The target was a polymerase nucleotidyl transferase domain-containing protein from unclassified Anaerolineae.

Target sequence: MAQSVAQISRLHGLDKKARLSRAVRASLSNFQNRALAMYPDAISRIILYGSYARGDATPESDLDVMVVIRREKQPTKTYIGGPGDIRWKKLVNAAVDSMVDDGPFVSVMVVGEEMYQSELPVTEAARDEGMVLWTAQPT

Starting nanobody, numbered sequentially rather than by an antibody scheme: QVQLQESGGGLVQAGGSLRLSCAASGSDISGYQVGWYRQAPGKQREFVAISVADQTAEAGSVKGRFTISRDNAKNTVYLQMNSLEPEDTAVYYCNVKVLITHYWGQGTQVTVSA

All structures and effects on binding here were computed, reflecting a model's judgment of the interface rather than any measurement.

The first trial put leucine in place of the binder's Gly31, in CDR1, and came out behind in the prediction. Glycine had only grazed the target's Pro83 and Trp88. Leucine rested against Pro83, but CDR2 lost contact with the target's Trp88 and Lys89, which may have outweighed the gain.

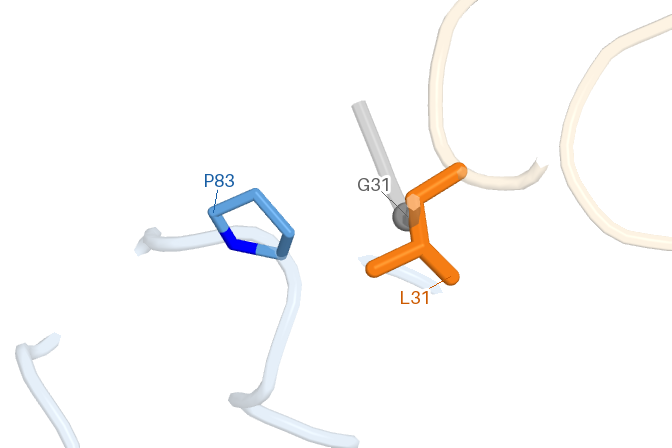
Leucine in place of Gly31 near Pro83, with the old side chain gray, the new one orange and target residues blue. Dashes in these pictures mark polar contacts in a single prediction; the discussion ignores those that don't recur across predictions.

Phenylalanine in place of the binder's Tyr32, with tyrosine in place of Ile50, came out far behind. The original residues had touched the target's Pro83 and Phe105, respectively. The model could not place this variant reliably, so neither swap could be singled out.

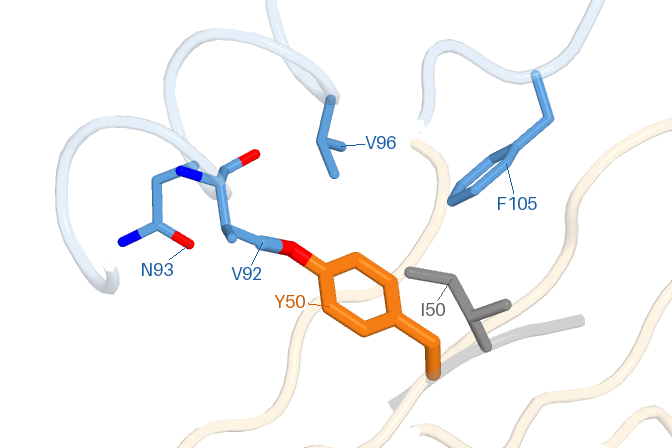
Tyrosine in place of Ile50, with target Val92, Asn93, Val96 and Phe105.

With asparagine in place of Lys97 in CDR3, the prediction fell far behind. Lysine had hydrogen-bonded to the backbone of the target's Val108, and without it no dependable binding arrangement emerged. Its reach, its positive charge or both probably mattered.

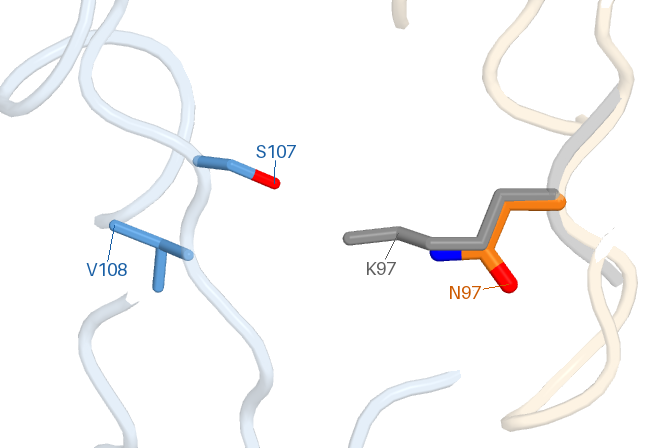
Asparagine in place of Lys97, overlaid on the earlier pose, with target Ser107 and Val108.

Pairing glycine in place of the binder's Tyr32 with tyrosine in place of Ala53 also came out far behind. The swaps removed a ring beside the target's Pro83 and added one where alanine had met the target's Lys89. The resulting complex was too uncertain to interpret.

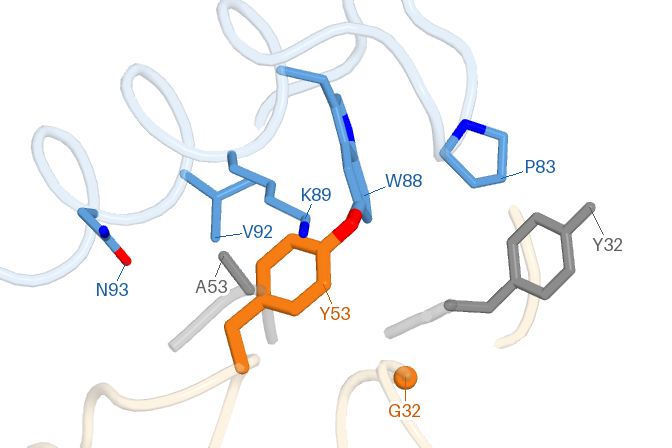
Glycine in place of Tyr32 and tyrosine in place of Ala53, with target Pro83, Trp88 and Lys89.

Tryptophan in place of the binder's Val52 and methionine in place of Ile100 left the design far behind. Valine had sat against the target's Trp88 and Val92, and isoleucine against its Met109, Leu120 and Val122. Crowding by tryptophan was plausible, but there was no trustworthy structure to check.

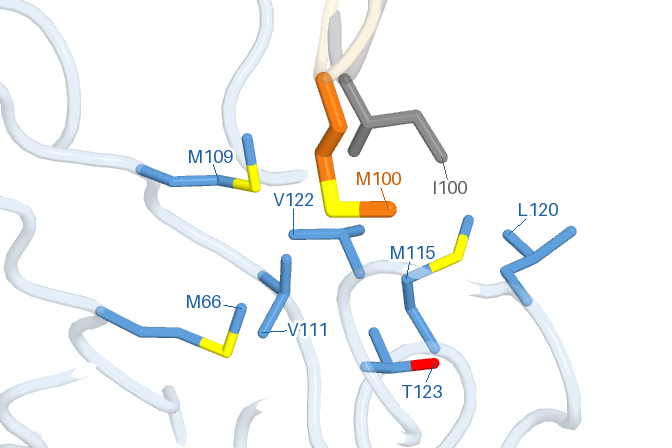
Methionine in place of Ile100, overlaid on the earlier pose, with target Met109, Leu120 and Val122.

Serine in place of Ala53 and arginine in place of Gln55, both in CDR2, came out ahead in the prediction. Serine traded alanine's contact with the target's Lys89 for one with Val92 and a hydrogen bond to Asn93. Arginine kept glutamine's contacts with the target's Asn93 and Val96 and added a salt bridge to Asp97. Either could have helped, and both entered the parent sequence.

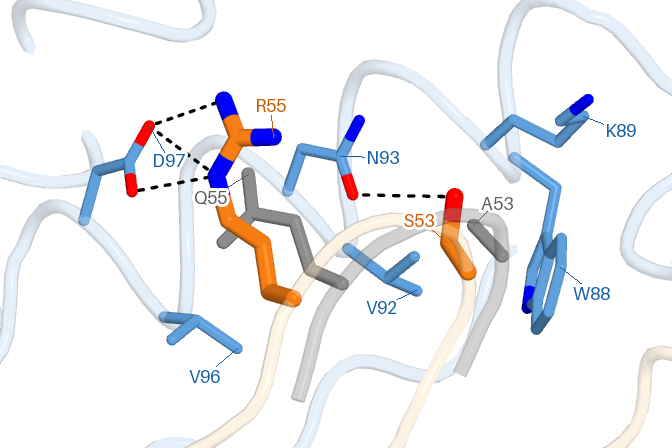
Serine in place of Ala53 and arginine in place of Gln55, with target Val92, Asn93, Val96 and Asp97.

Glycine in place of the binder's new Arg55 came out far behind the parent sequence, with no reliable placement on the target. Glycine had no side chain to cover the target's Val96 or pair with Asp97, and it may also have loosened the loop.

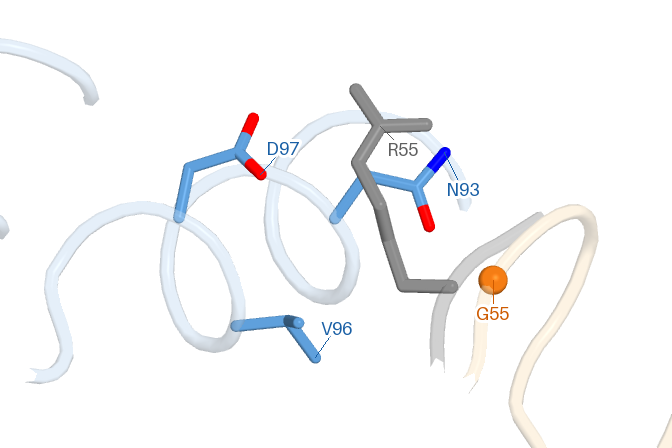
Glycine in place of Arg55, with target Asn93, Val96 and Asp97.

The next trial, asparagine in place of Gln33 in CDR1, came out behind. Glutamine had lain against the target's Phe105, whereas asparagine only brushed Phe105 and Ser107. The same amide on a side chain one carbon shorter apparently lacked the reach.

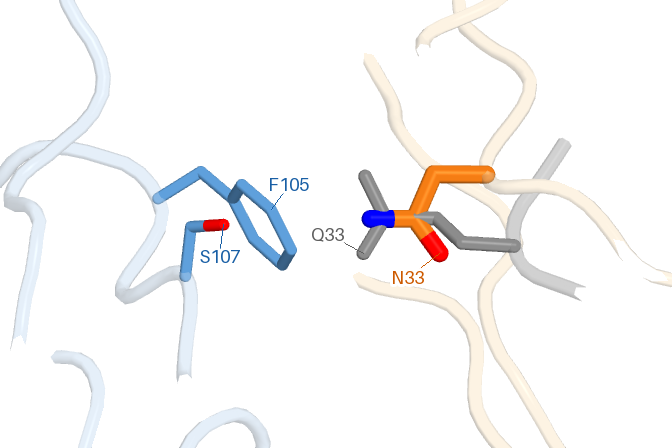
Asparagine in place of Gln33, with target Phe105 and Ser107.

Phenylalanine in place of the binder's Gly31 came out ahead and joined the parent sequence. Its ring settled on the target's Pro83, which glycine had scarcely reached. The binder's Gln33 also gained a hydrogen bond to the target's Ser107, and its Leu99 met the target's Met109. A flat ring may have suited proline better than leucine had, although the two were tried in different parent sequences.

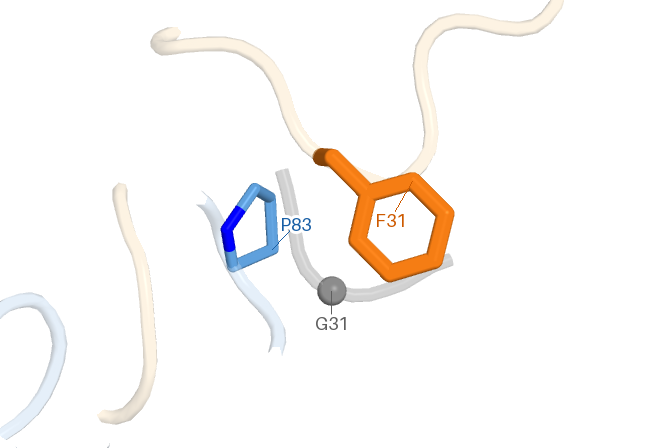
Phenylalanine in place of Gly31, with target Pro83.

Arginine in place of Ala57 in CDR2 put the design far behind. Alanine had fitted against the target's Met99 and Phe105. Arginine kept Met99 and hydrogen-bonded to the backbone of Val96, but lost Phe105, while framework contacts with the target's Pro59 and Glu60 disappeared. The long, charged side chain may have nudged the binder out of position.

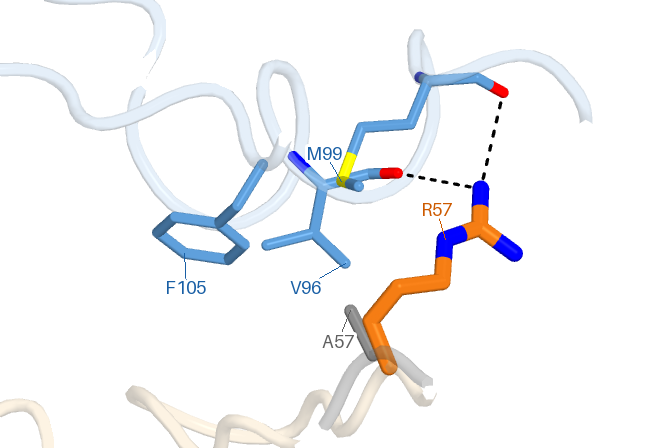
Arginine in place of Ala57, with target Val96, Met99 and Phe105.

Methionine in place of the binder's Ala57, together with glycine in place of Leu99, came out far behind too. Methionine preserved alanine's contacts, but glycine gave up most of leucine's contact with the target's Met109. Framework contacts with the target's Pro59 and Glu60 were lost again, hinting that bulk at position 57 was unwelcome, though the glycine could also have been responsible.

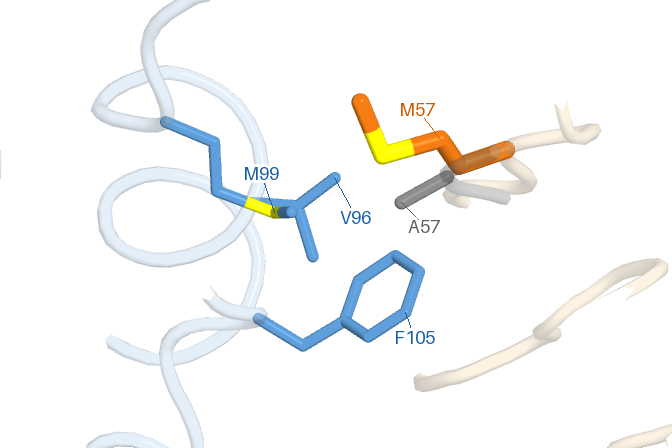
Methionine in place of Ala57, with target Val96, Met99 and Phe105.

Isoleucine in place of the binder's Val52 and leucine in place of Ser53 moved ahead in the prediction. Isoleucine kept valine's contact with the target's Val92 and exchanged Phe105 for Trp88. Leucine gave up serine's hydrogen bond to the target's Asn93 but covered Trp88, Lys89 and Val92. More nonpolar contact along this helix seemed to outweigh that loss and a broken salt bridge between the binder's Asp54 and the target's Lys89. Both swaps were carried forward.

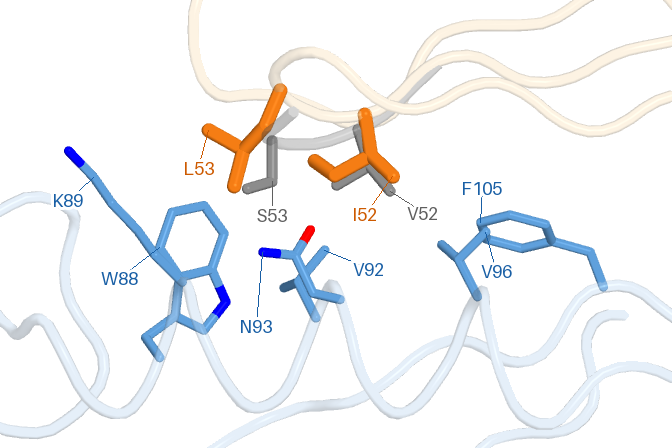
Isoleucine in place of Val52 and leucine in place of Ser53, with target Trp88, Lys89, Val92 and Asn93.

Methionine in place of the binder's Gln33, with leucine in place of Lys97, came out far behind, and the model found no convincing complex. Glutamine had hydrogen-bonded to the target's Asp62 and Ser107, while lysine had formed salt bridges with Asp62 and Asp64 and also bonded to Ser107. Neither nonpolar replacement could offer those interactions.

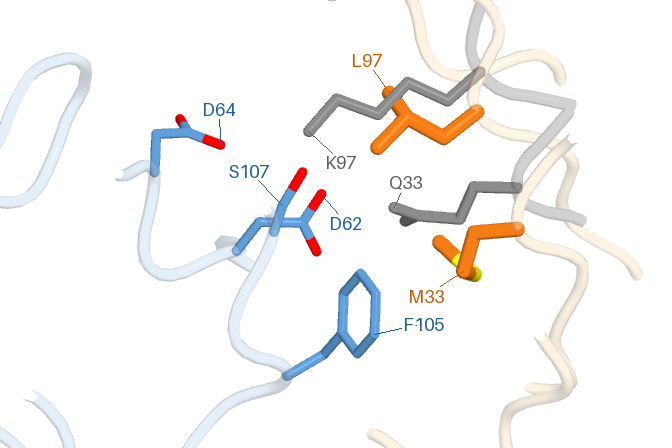
Methionine in place of Gln33 and leucine in place of Lys97, with target Asp62, Asp64, Phe105 and Ser107.

Restoring glutamine in place of the binder's Arg55 dropped the prediction far behind the parent sequence. Glutamine still hydrogen-bonded to the target's Asn93 and touched Val96, but the salt bridge to Asp97 was gone, as was the contact between the binder's Ile52 and the target's Trp88. This single swap suggested that arginine's charge was important.

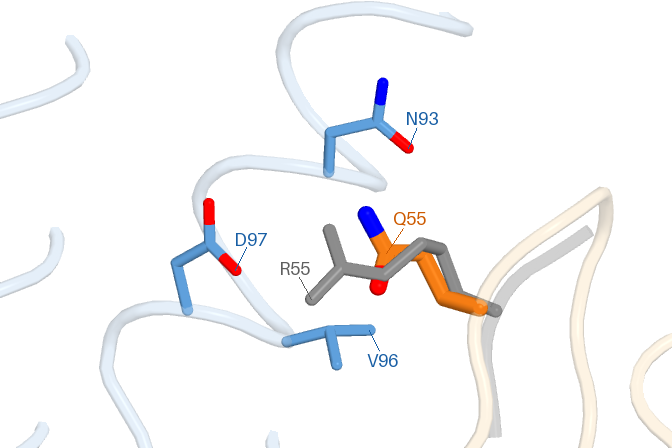
Glutamine in place of Arg55, with target Asn93, Val96 and Asp97.

Leucine in place of both Lys97 and His102 in CDR3 came out far behind. Leu97 lay against the target's Met109 instead of pairing with Asp62 and Asp64, and the binder shifted on the target. Histidine had only skimmed the target's Asp62 and its replacement made no lasting contact, so losing lysine seemed the likelier cause.

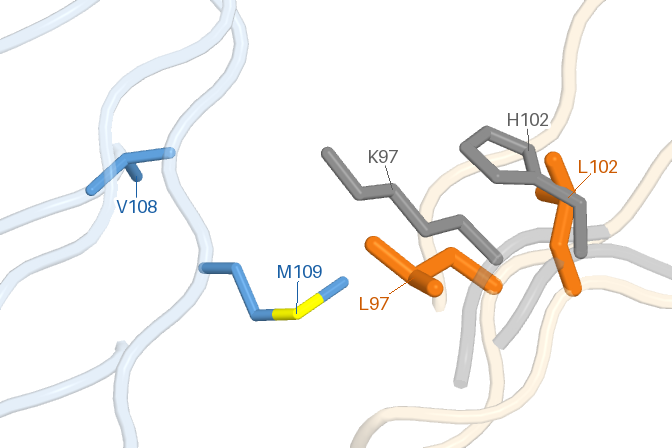
Leucine in place of Lys97 and His102, with the old binder overlaid on the new pose and target Val108 and Met109 drawn.

With leucine in place of the binder's Ile50 and isoleucine in place of Leu99, the design came out behind. Position 50 still touched the target's Phe105, but position 99 nearly lost Met109, and framework backbone hydrogen bonds to the target's Pro59 and Glu60 vanished. Size and polarity were unchanged, so branching apparently mattered at one or both positions.

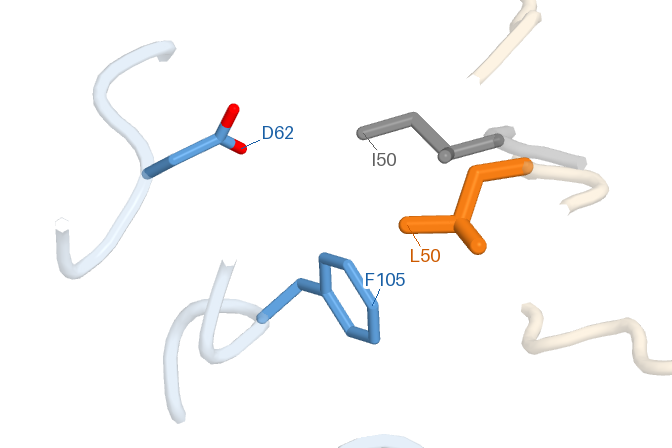
Leucine in place of Ile50, with target Asp62 and Phe105.

Tryptophan in place of the binder's Ile50 and phenylalanine in place of Ile100 came out far behind. Both rings touched more of the target, with tryptophan adding Val96 and Met99 to Phe105, and phenylalanine adding Pro121 to Val122. However, hydrogen bonds from the binder's Gln33 to the target's Ser107 and from its Arg45 to the target's Glu60 were lost, perhaps because the extra bulk held the surfaces apart.

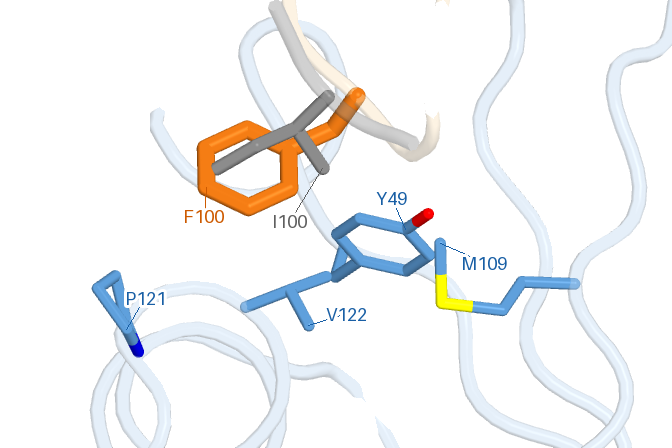
Phenylalanine in place of Ile100, with target Tyr49, Met109, Pro121 and Val122.

The best design overall carried Phe31, Ile52, Leu53 and Arg55. It came out far ahead of the starting nanobody in the prediction, with a confidently modelled interface.

Its sequence was: QVQLQESGGGLVQAGGSLRLSCAASGSDISFYQVGWYRQAPGKQREFVAISILDRTAEAGSVKGRFTISRDNAKNTVYLQMNSLEPEDTAVYYCNVKVLITHYWGQGTQVTVSA

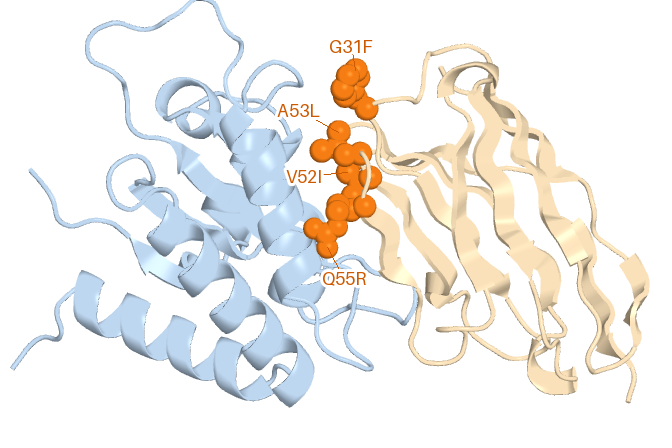
The final complex, with the target pale blue, the binder pale orange and the changed side chains as orange spheres.

The predictions favored positive charges facing the target's aspartates: the binder's Arg55 at Asp97, and its Lys97 at Asp62 and Asp64, supported by a glutamine at 33 long enough to reach Asp62, Phe105 and Ser107. They also favored an aromatic ring at binder position 31 against the target's Pro83 and Trp88, and branched nonpolar side chains at 52 and 53, tested as a pair, against its Trp88 and Val92.

Elsewhere, the predictions favored keeping the binder's small Ala57 and its Ile50 beside the target's Phe105, Leu99 on Met109 and Ile100 on Val122, though most of that evidence came from paired swaps. The changes to avoid were removing either positive charge, shortening Gln33, and adding bulk at 50 or 57, which repeatedly coincided with lost framework contacts at the target's Pro59 and Glu60.